# Shaping an antibody interface against a HigB family toxin

The target was a cyanobacterial HigB family toxin from a type II toxin-antitoxin system, possibly represented by a single domain. Its binding site combined charged, mostly acidic helical surfaces with strands and loops bearing aromatic and aliphatic side chains.

Target sequence: MHLITRPRLLEDAEGFPKDIQKEVRAWCSVVKKAEWQCLDDIRSTYSRSVDKVGNFLVFNIKTCRLIVGFNYESQTLYYKYFLTHDEYDQEEWKNDPYFKKVEKE

Starting antibody Fv: VH: EVQLVQSGAEVKKPGESLKISCKGSGYTSERDFDAWVRQMPGKGLEWMGMIYLGTGETRYSPSFQGQVTISADKSITTAYLQWSSLKASDTAMYYCARTSFLRFSPLQYWGQGTLVTVSS VL: DIVMTQTPLSSPVTLGQPASISCRSSQSLYEYFFITRLSWLQQRPGQPPRLLIYKASTRASGVPDRFSGSGAGTDFTLKISRVEAEDVGVYYCMQHERRPYTFGGGTKVEIK

Structure prediction before any mutation:
């Protein structure tokens, strides 16, 4: 799948410890090779570390949360947020207009 | 609420060193950063670089790479901008600004500025 | 580097009349599902810059509703619906999509 954009995600991750940055790069490599068609496909790789919340996919990256939009038809993931556990629990990311949007590319 | 207080105005000669400070108060996140912005007399704004307050990692604009050093003391929530050898062309107003990534509001908080005058 | 081009350079406006400031980026600041990383700053005479608008159209806390931002991609606009005496100053657009972060050249708003 295509990640839009890998540079944006890596820049946002720069404020985190190096081990977290390494896991983000590893996640990017998995996404690049993946041809996921649904959540169940993603869960074959990430079972307990991914969930769909509203219109987003939320991945666990150590203690952090990586939040992406998705379009299976175009084979694209859209980077939205990379949050600490505390930032994620504040749920301000749910105010994103795409959170409840009906899926339409 | 975040407040940024900068060190006072400086009058220096070419070749002298200088370190100016920006002390913050209020909430700080691991991903927040302080940026330094230059405004030369009668000119616009220039982003010089930034420091992540949580890790101490820095990023510089190519125009300022090797010209200045950005650092921080996390224990007192203070960022610094320093020159090893000032030039007359360094005469400017220098602002610090803090970005809160949680709100996606870059440069949300600004210091009052530090006027640096470099003349022989 | 992303170049930000502002027009006009100076905007003398009659008190109570509208002002409109344009900002153009050399590269798109909008992509599908992304937050538009474009901000507008106000610098009143003798003061530090102040954040007015972020995400192209979201007013910062305490900013009057006479200020509005719009645009996407490469073309952005700041509007002041009715200019007041306190609105005198220089306005800058700024992108933070890609480092180095860059500012427009500024637009001076003044009362004529």

Residues are numbered sequentially along each chain, not by an antibody scheme. All structures and effects on binding described here were computed, not measured in a laboratory.

Each mutant was built on, and compared with, the best design so far, called the template.

## CDR-H3 and CDR-L1

The first mutant, heavy-chain p.Arg103Leu with light-chain p.Phe34Leu, was predicted to improve binding. Arg103 had formed a salt bridge with target Glu92, whereas leucine found no lasting partner. Light-chain position 34 went from grazing target Lys80 to resting against Ile4, a natural aliphatic pairing. Neither change was isolated, and both entered the template.

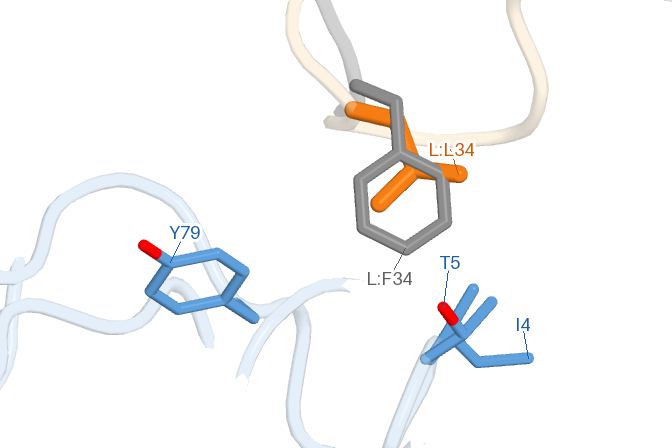
Light-chain p.Phe34Leu, with the old side chain gray, the new one orange, and target Ile4, Thr5 and Tyr79 blue. Here and below, any dashes link polar atoms that lie close in one sampled model; some don't hold up in repeat predictions, and the text doesn't count them.

Heavy-chain p.Glu57Trp, p.Leu103Ile and p.Phe104Arg were together predicted to impair binding severely. Glu57 had only skimmed target Glu14 and Lys18, and Leu103 had been free, but Phe104 had lain against target Tyr81. Placing a charge there may have been costly, although the complex was too uncertain to reveal new contacts.

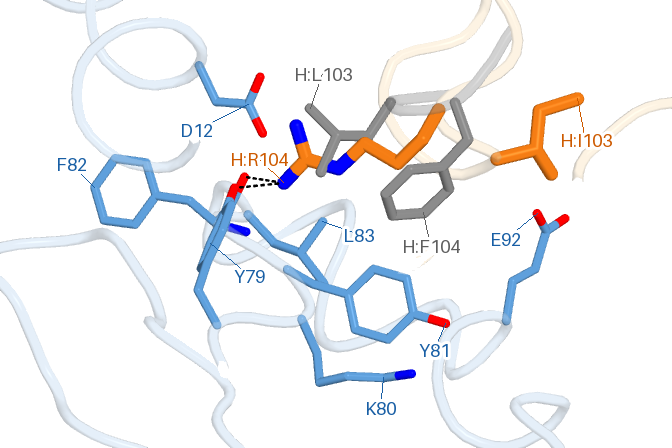
Heavy-chain p.Phe104Arg and p.Leu103Ile near target Asp12, Tyr81 and Glu92.

Combining heavy-chain p.Leu103Ile with light-chain p.Tyr30Trp and p.Phe33Thr was predicted to be neutral. Ile103 reached target Tyr81, while position 30 stayed unengaged. Thr33 lost the phenylalanine's packing against target Tyr78 and Tyr98 and its backbone hydrogen bond to Lys80. Other light-chain contacts with target Ile4, Arg8 and Glu11 also disappeared. Ile103 may have compensated, but the template was retained.

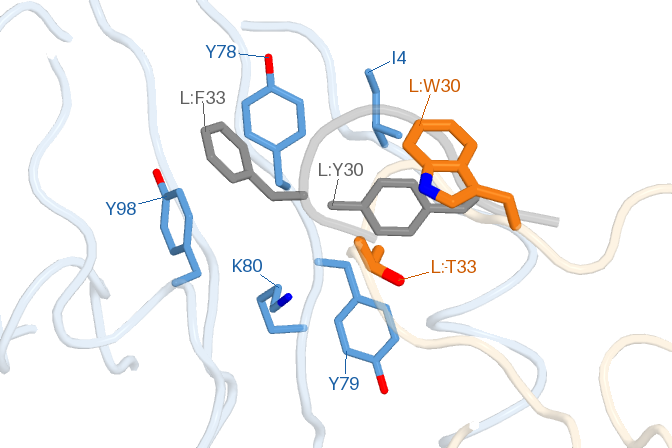
Light-chain p.Phe33Thr and p.Tyr30Trp with target Tyr78, Lys80 and Tyr98.

## Charged contacts and the aromatic patch

Heavy-chain p.Phe101Asp with light-chain p.Phe33Leu and p.Arg99Gly was predicted to be strongly deleterious. No reliable complex emerged. Phe101 had lacked a stable contact, but Arg99 had formed salt bridges with target Glu11 and Glu14, which glycine cannot do. That loss, the missing Phe33 ring and an added carboxylate near an acidic site could all have contributed.

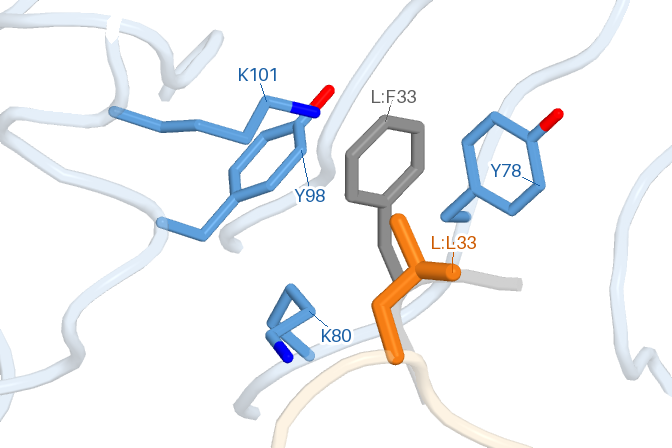
Light-chain p.Phe33Leu beside target Tyr78, Lys80 and Tyr98.

The pairing of heavy-chain p.Arg31Lys and light-chain p.Tyr30Ile was predicted to impair binding. Unlike the unengaged Tyr30, Arg31 had contacted target Phe16 and Leu83, hydrogen-bonded to the Phe82 backbone and paired with Glu87. The mutant's placement was uncertain, but lysine's charge may not have replaced arginine's reach and flat guanidinium group.

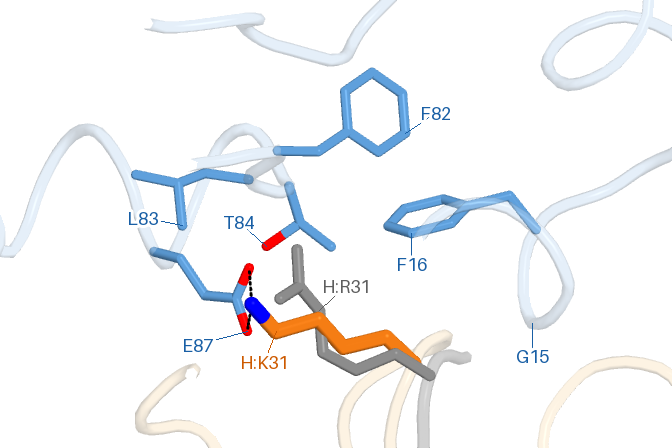
Heavy-chain p.Arg31Lys among target Phe16, Phe82, Leu83 and Glu87.

Heavy-chain p.Ser29Phe with the light-chain reversion p.Leu34Phe was predicted to leave binding essentially unchanged. Phe29 leaned on target Glu87, which serine had only brushed. Phe34 kept the contact with target Ile4 and added Thr5, while light-chain His96 lost its backbone hydrogen bond to target Arg8. Position 34 apparently accepted either hydrophobic residue, and neither change was kept.

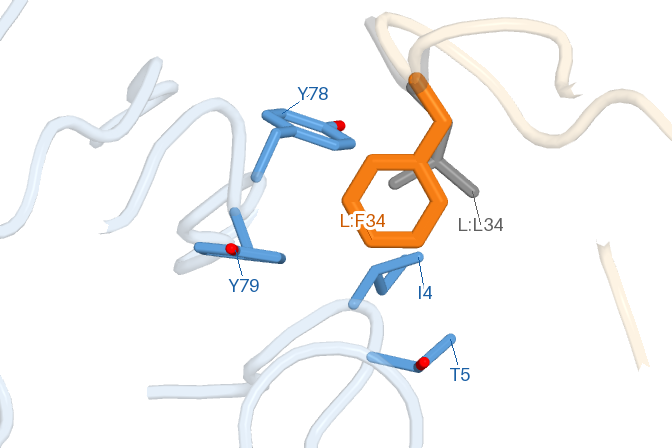
Light-chain p.Leu34Phe near target Ile4, Thr5 and Tyr78.

## CDR-H2 and CDR-L1

A mutant carrying heavy-chain p.Tyr52Lys and light-chain p.Phe33Met was predicted to impair binding greatly. Tyr52 had covered target Glu14 and Gly15 and hydrogen-bonded to Glu14, while Phe33 had met target Tyr78 and Tyr98. Flexible chains may have substituted poorly for these rings, though no dependable structure was obtained.

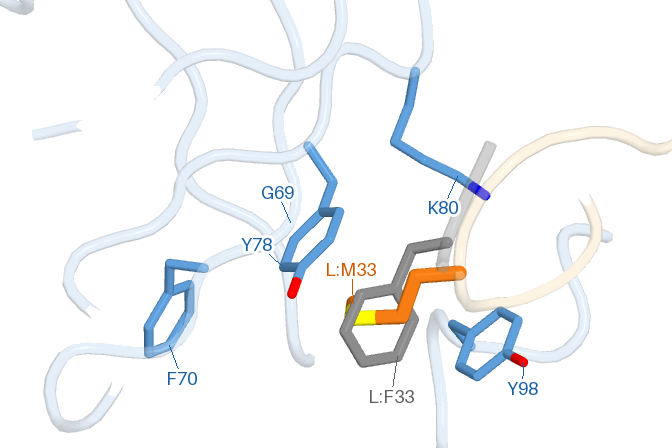
Light-chain p.Phe33Met with target Tyr78, Lys80 and Tyr98.

Light-chain p.Tyr30Arg and p.Leu34Asp were predicted to be highly deleterious. Of the original residues, only Leu34 had held a steady contact, with target Ile4. The new arrangement was unresolved, but a carboxylate would probably have suited that nonpolar neighbour badly.

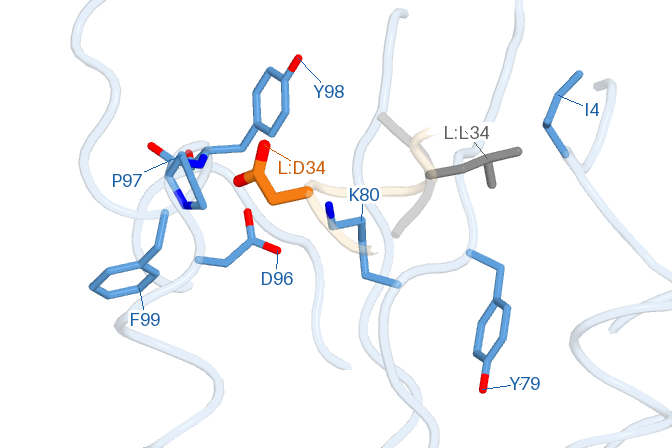
Light-chain p.Leu34Asp, laid onto the template's pose, near target Ile4, Lys80 and Asp96.

Heavy-chain p.Ser29Leu with light-chain p.Arg37Asp and p.Glu97Gln was predicted to impair binding sharply. Ser29 had been marginal, and Glu97 had bonded to target Arg8 through its backbone, which glutamine shares. Arg37 had lain against Arg8 despite their like charges and formed a salt bridge with target Asp12. Repulsion from Asp12 was a plausible cause, but the antibody could not be placed reliably.

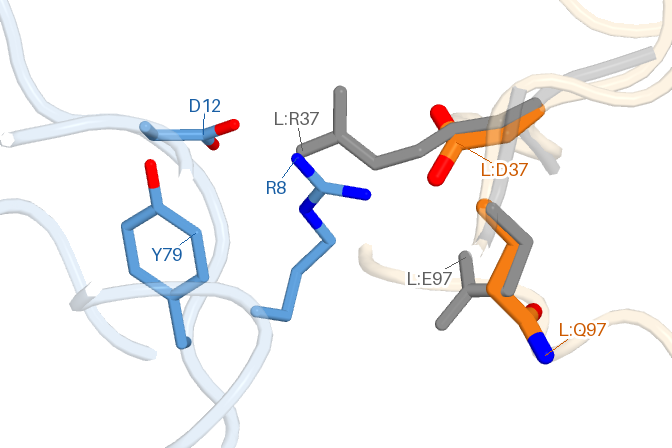
Light-chain p.Arg37Asp and p.Glu97Gln, laid onto the template's pose, with target Arg8, Asp12 and Tyr79.

Heavy-chain p.Ser29Glu and p.Tyr52Glu were predicted to be severely deleterious. The original residues had faced target Glu87 and Glu14, respectively. Although the new contacts were unknown, both changes risked setting acid against acid, and one also removed a ring.

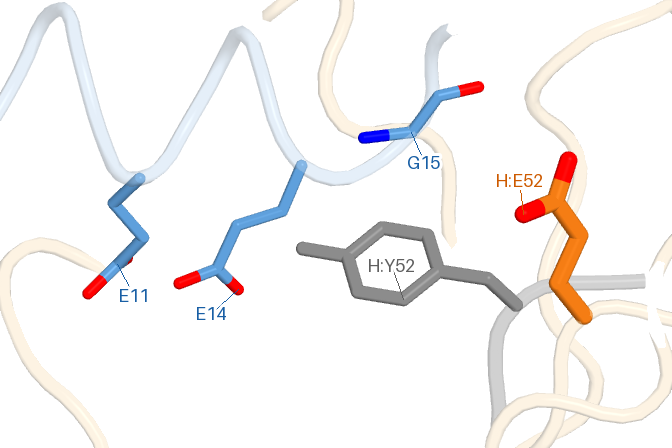
Heavy-chain p.Tyr52Glu beside target Glu11, Glu14 and Gly15.

Introducing heavy-chain p.Ser29Thr and p.Tyr52Arg with light-chain p.Tyr30Lys was predicted to impair binding greatly. No trustworthy arrangement resulted. Only Tyr52 had been substantially engaged, suggesting that a charge complementary to target Glu14 could not replace its fit over Gly15.

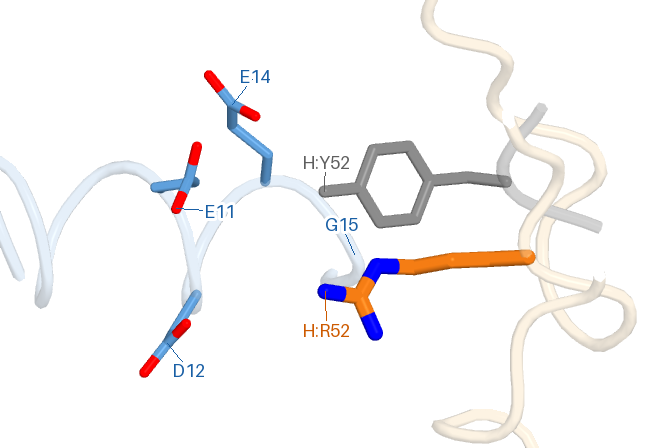
Heavy-chain p.Tyr52Arg near target Glu11, Asp12, Glu14 and Gly15.

Light-chain p.Tyr30Lys with p.Leu34Trp was predicted to be deleterious. Tryptophan may have been too bulky where leucine had met target Ile4. With the binding geometry uncertain, an indirect effect of Lys30 on the loop also remained possible.

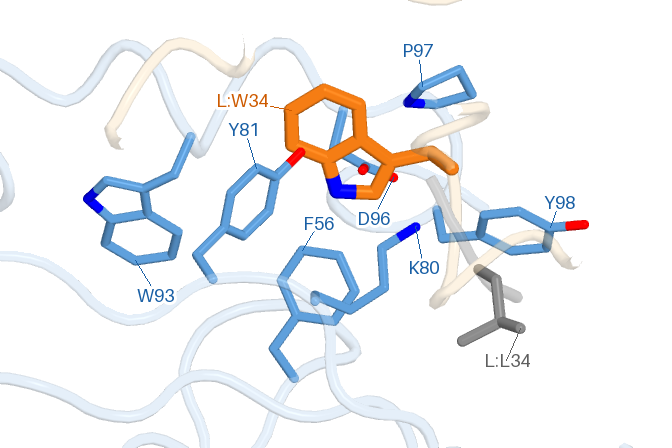
Light-chain p.Leu34Trp, laid onto the template's pose, near target Lys80, Tyr81 and Trp93.

Heavy-chain p.Tyr52Arg, joined by light-chain p.Tyr30Arg and p.Arg37Tyr, was predicted to be strongly deleterious. This mutant removed both the ring over target Gly15 and the charge paired with Asp12. Either loss could have mattered, and the poorly defined complex did not distinguish them.

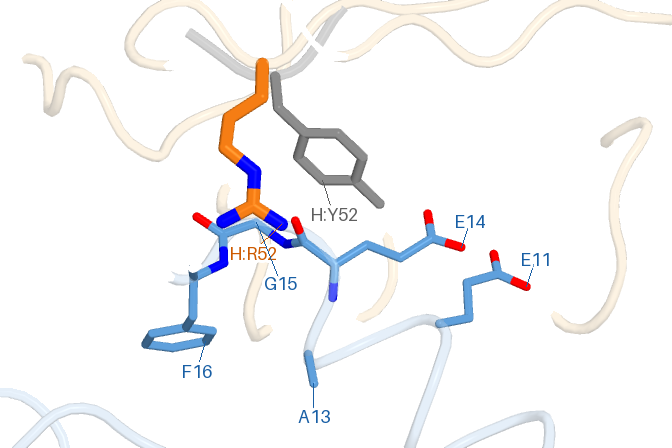
Heavy-chain p.Tyr52Arg, laid onto the template's pose, with target Glu11, Glu14 and Gly15.

Light-chain p.Phe33Ala and p.Ile35Pro were predicted to be neutral. Ala33 kept the backbone hydrogen bond to target Lys80 and contacted Lys80 and Tyr98, while Pro35 gave up isoleucine's contact with Tyr81. Light-chain Leu34 shifted from target Ile4 to Lys80, and target Arg8 traded its hydrogen bond with light-chain His96 for a salt bridge with Glu97. Rearrangement may thus have offset the lost ring. The template stayed unchanged.

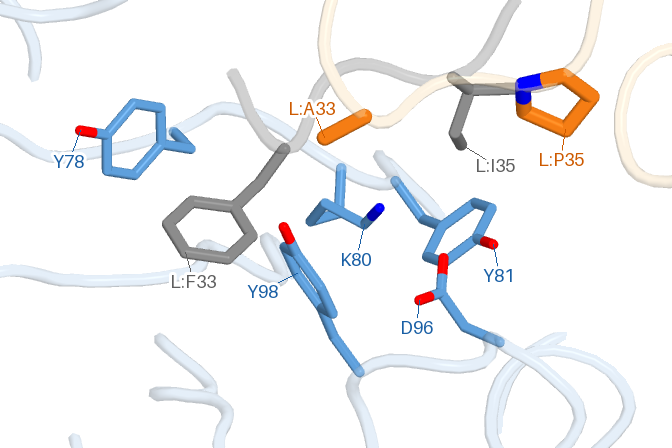
Light-chain p.Phe33Ala and p.Ile35Pro beside target Lys80, Tyr81 and Tyr98.

## The rim of the interface

Heavy-chain p.Thr55Val and p.Leu102Tyr were predicted to be beneficial. Threonine had only grazed target Gly15 and Phe16, whereas the similarly shaped, nonpolar valine settled against Gly15. Leu102 had no steady partner in the template, but tyrosine reached target Glu87 and Glu92 and hydrogen-bonded to the Glu92 backbone. Both changes plausibly helped, and both were carried forward.

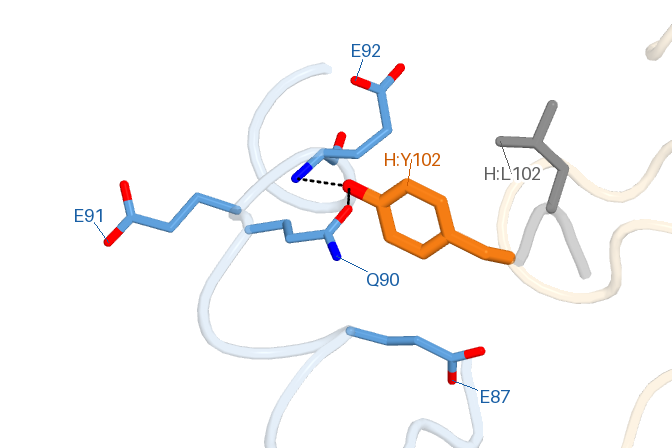
Heavy-chain p.Leu102Tyr with target Glu87, Gln90 and Glu92.

Heavy-chain p.Glu57Asn with light-chain p.Tyr32Pro and p.Arg98Tyr was predicted to impair binding. Previously unengaged, position 57 now hydrogen-bonded to the target Glu14 backbone. Position 32 exchanged a faint contact with target Tyr98 for one with Tyr78, and light-chain position 98 lost its slight touch on target Arg8. Elsewhere, contacts formed with target Thr5, Arg8 and Glu87, while others with Arg8, Glu14 and Gly15 vanished. This mixed balance did not clearly explain the outcome.

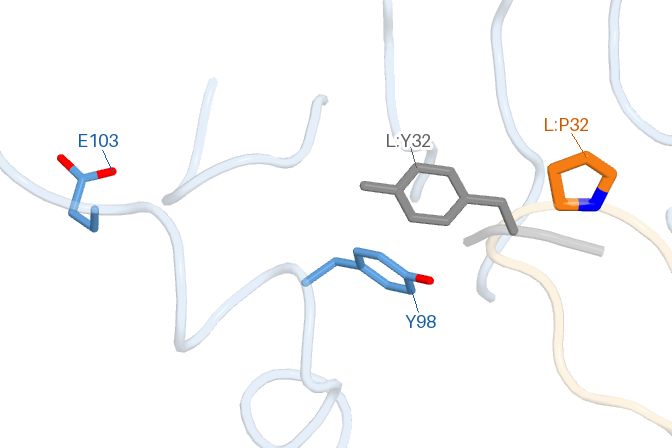
Light-chain p.Tyr32Pro near target Tyr98 and Glu103.

Heavy-chain p.Glu57Asn and p.Phe104Trp with light-chain p.Tyr32Pro were predicted to improve binding. Asn57 again bonded to the target Glu14 backbone, and Pro32 now sat against target Ile4. Light-chain Glu31 gained contacts with target Ile4 and Thr5, as did light-chain Leu34 with Arg8. However, Trp104 lost the phenylalanine's contact with target Tyr81, and hydrogen bonds from heavy-chain Tyr52 and light-chain Glu97 and Tyr101 disappeared.

This mutant differed from the preceding one only in having heavy-chain Trp104 and retaining light-chain Arg98, which here formed a salt bridge with target Glu11. That bridge, an indirect effect of tryptophan, or both may have made the difference. All three changes were kept.

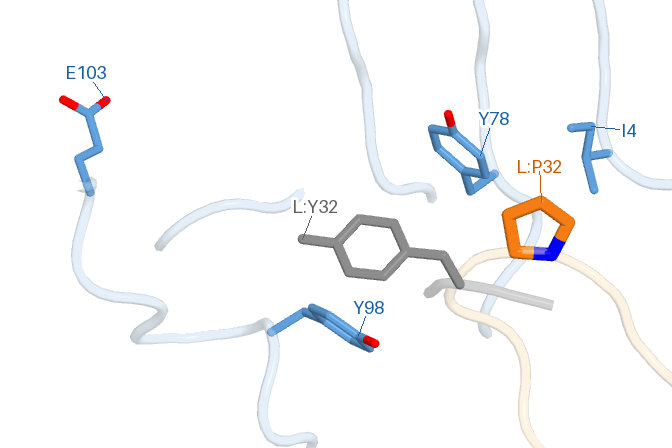
Light-chain p.Tyr32Pro with target Ile4, Tyr78 and Tyr98.

## The whole interface

That last mutant was the best design, predicted to bind far better than the starting antibody. It carried heavy-chain p.Thr55Val, p.Glu57Asn, p.Leu102Tyr, p.Arg103Leu and p.Phe104Trp, with light-chain p.Tyr32Pro and p.Phe34Leu.

Final sequence: VH: EVQLVQSGAEVKKPGESLKISCKGSGYTSERDFDAWVRQMPGKGLEWMGMIYLGVGNTRYSPSFQGQVTISADKSITTAYLQWSSLKASDTAMYYCARTSFYLWSPLQYWGQGTLVTVSS VL: DIVMTQTPLSSPVTLGQPASISCRSSQSLYEPFLITRLSWLQQRPGQPPRLLIYKASTRASGVPDRFSGSGAGTDFTLKISRVEAEDVGVYYCMQHERRPYTFGGGTKVEIK

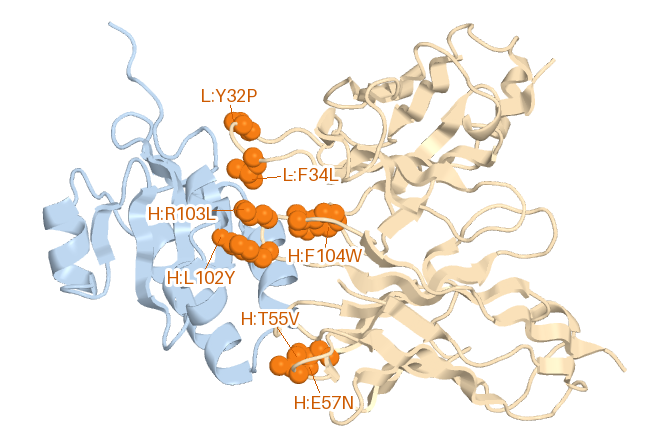
The final complex, with the target pale blue, the binder pale orange and side chains differing from the start as orange spheres.

Although changes were never tested singly, the predictions favored arginines facing the target's acids: heavy-chain Arg31 at Glu87 and Arg59 at Glu14, light-chain Arg37 at Asp12, and light-chain Arg98 and Arg99 around Glu11. On the heavy chain, they also favored Tyr52 and Val55 over target Gly15, neutral Asn57 at the Glu14 backbone, and Tyr102 against Glu87 and Glu92. On the light chain, compact nonpolar Pro32 and Leu34 suited target Ile4. Light-chain Phe33 met the target's tyrosines, though smaller residues were tolerated in some combinations.

The predictions disfavored combinations that put a charge at heavy-chain position 52, placed aspartate or tryptophan at light-chain position 34, or added acids near the acidic helices. They likewise disfavored those replacing heavy-chain Arg31, even with lysine, or light-chain Arg37, Arg98 or Arg99.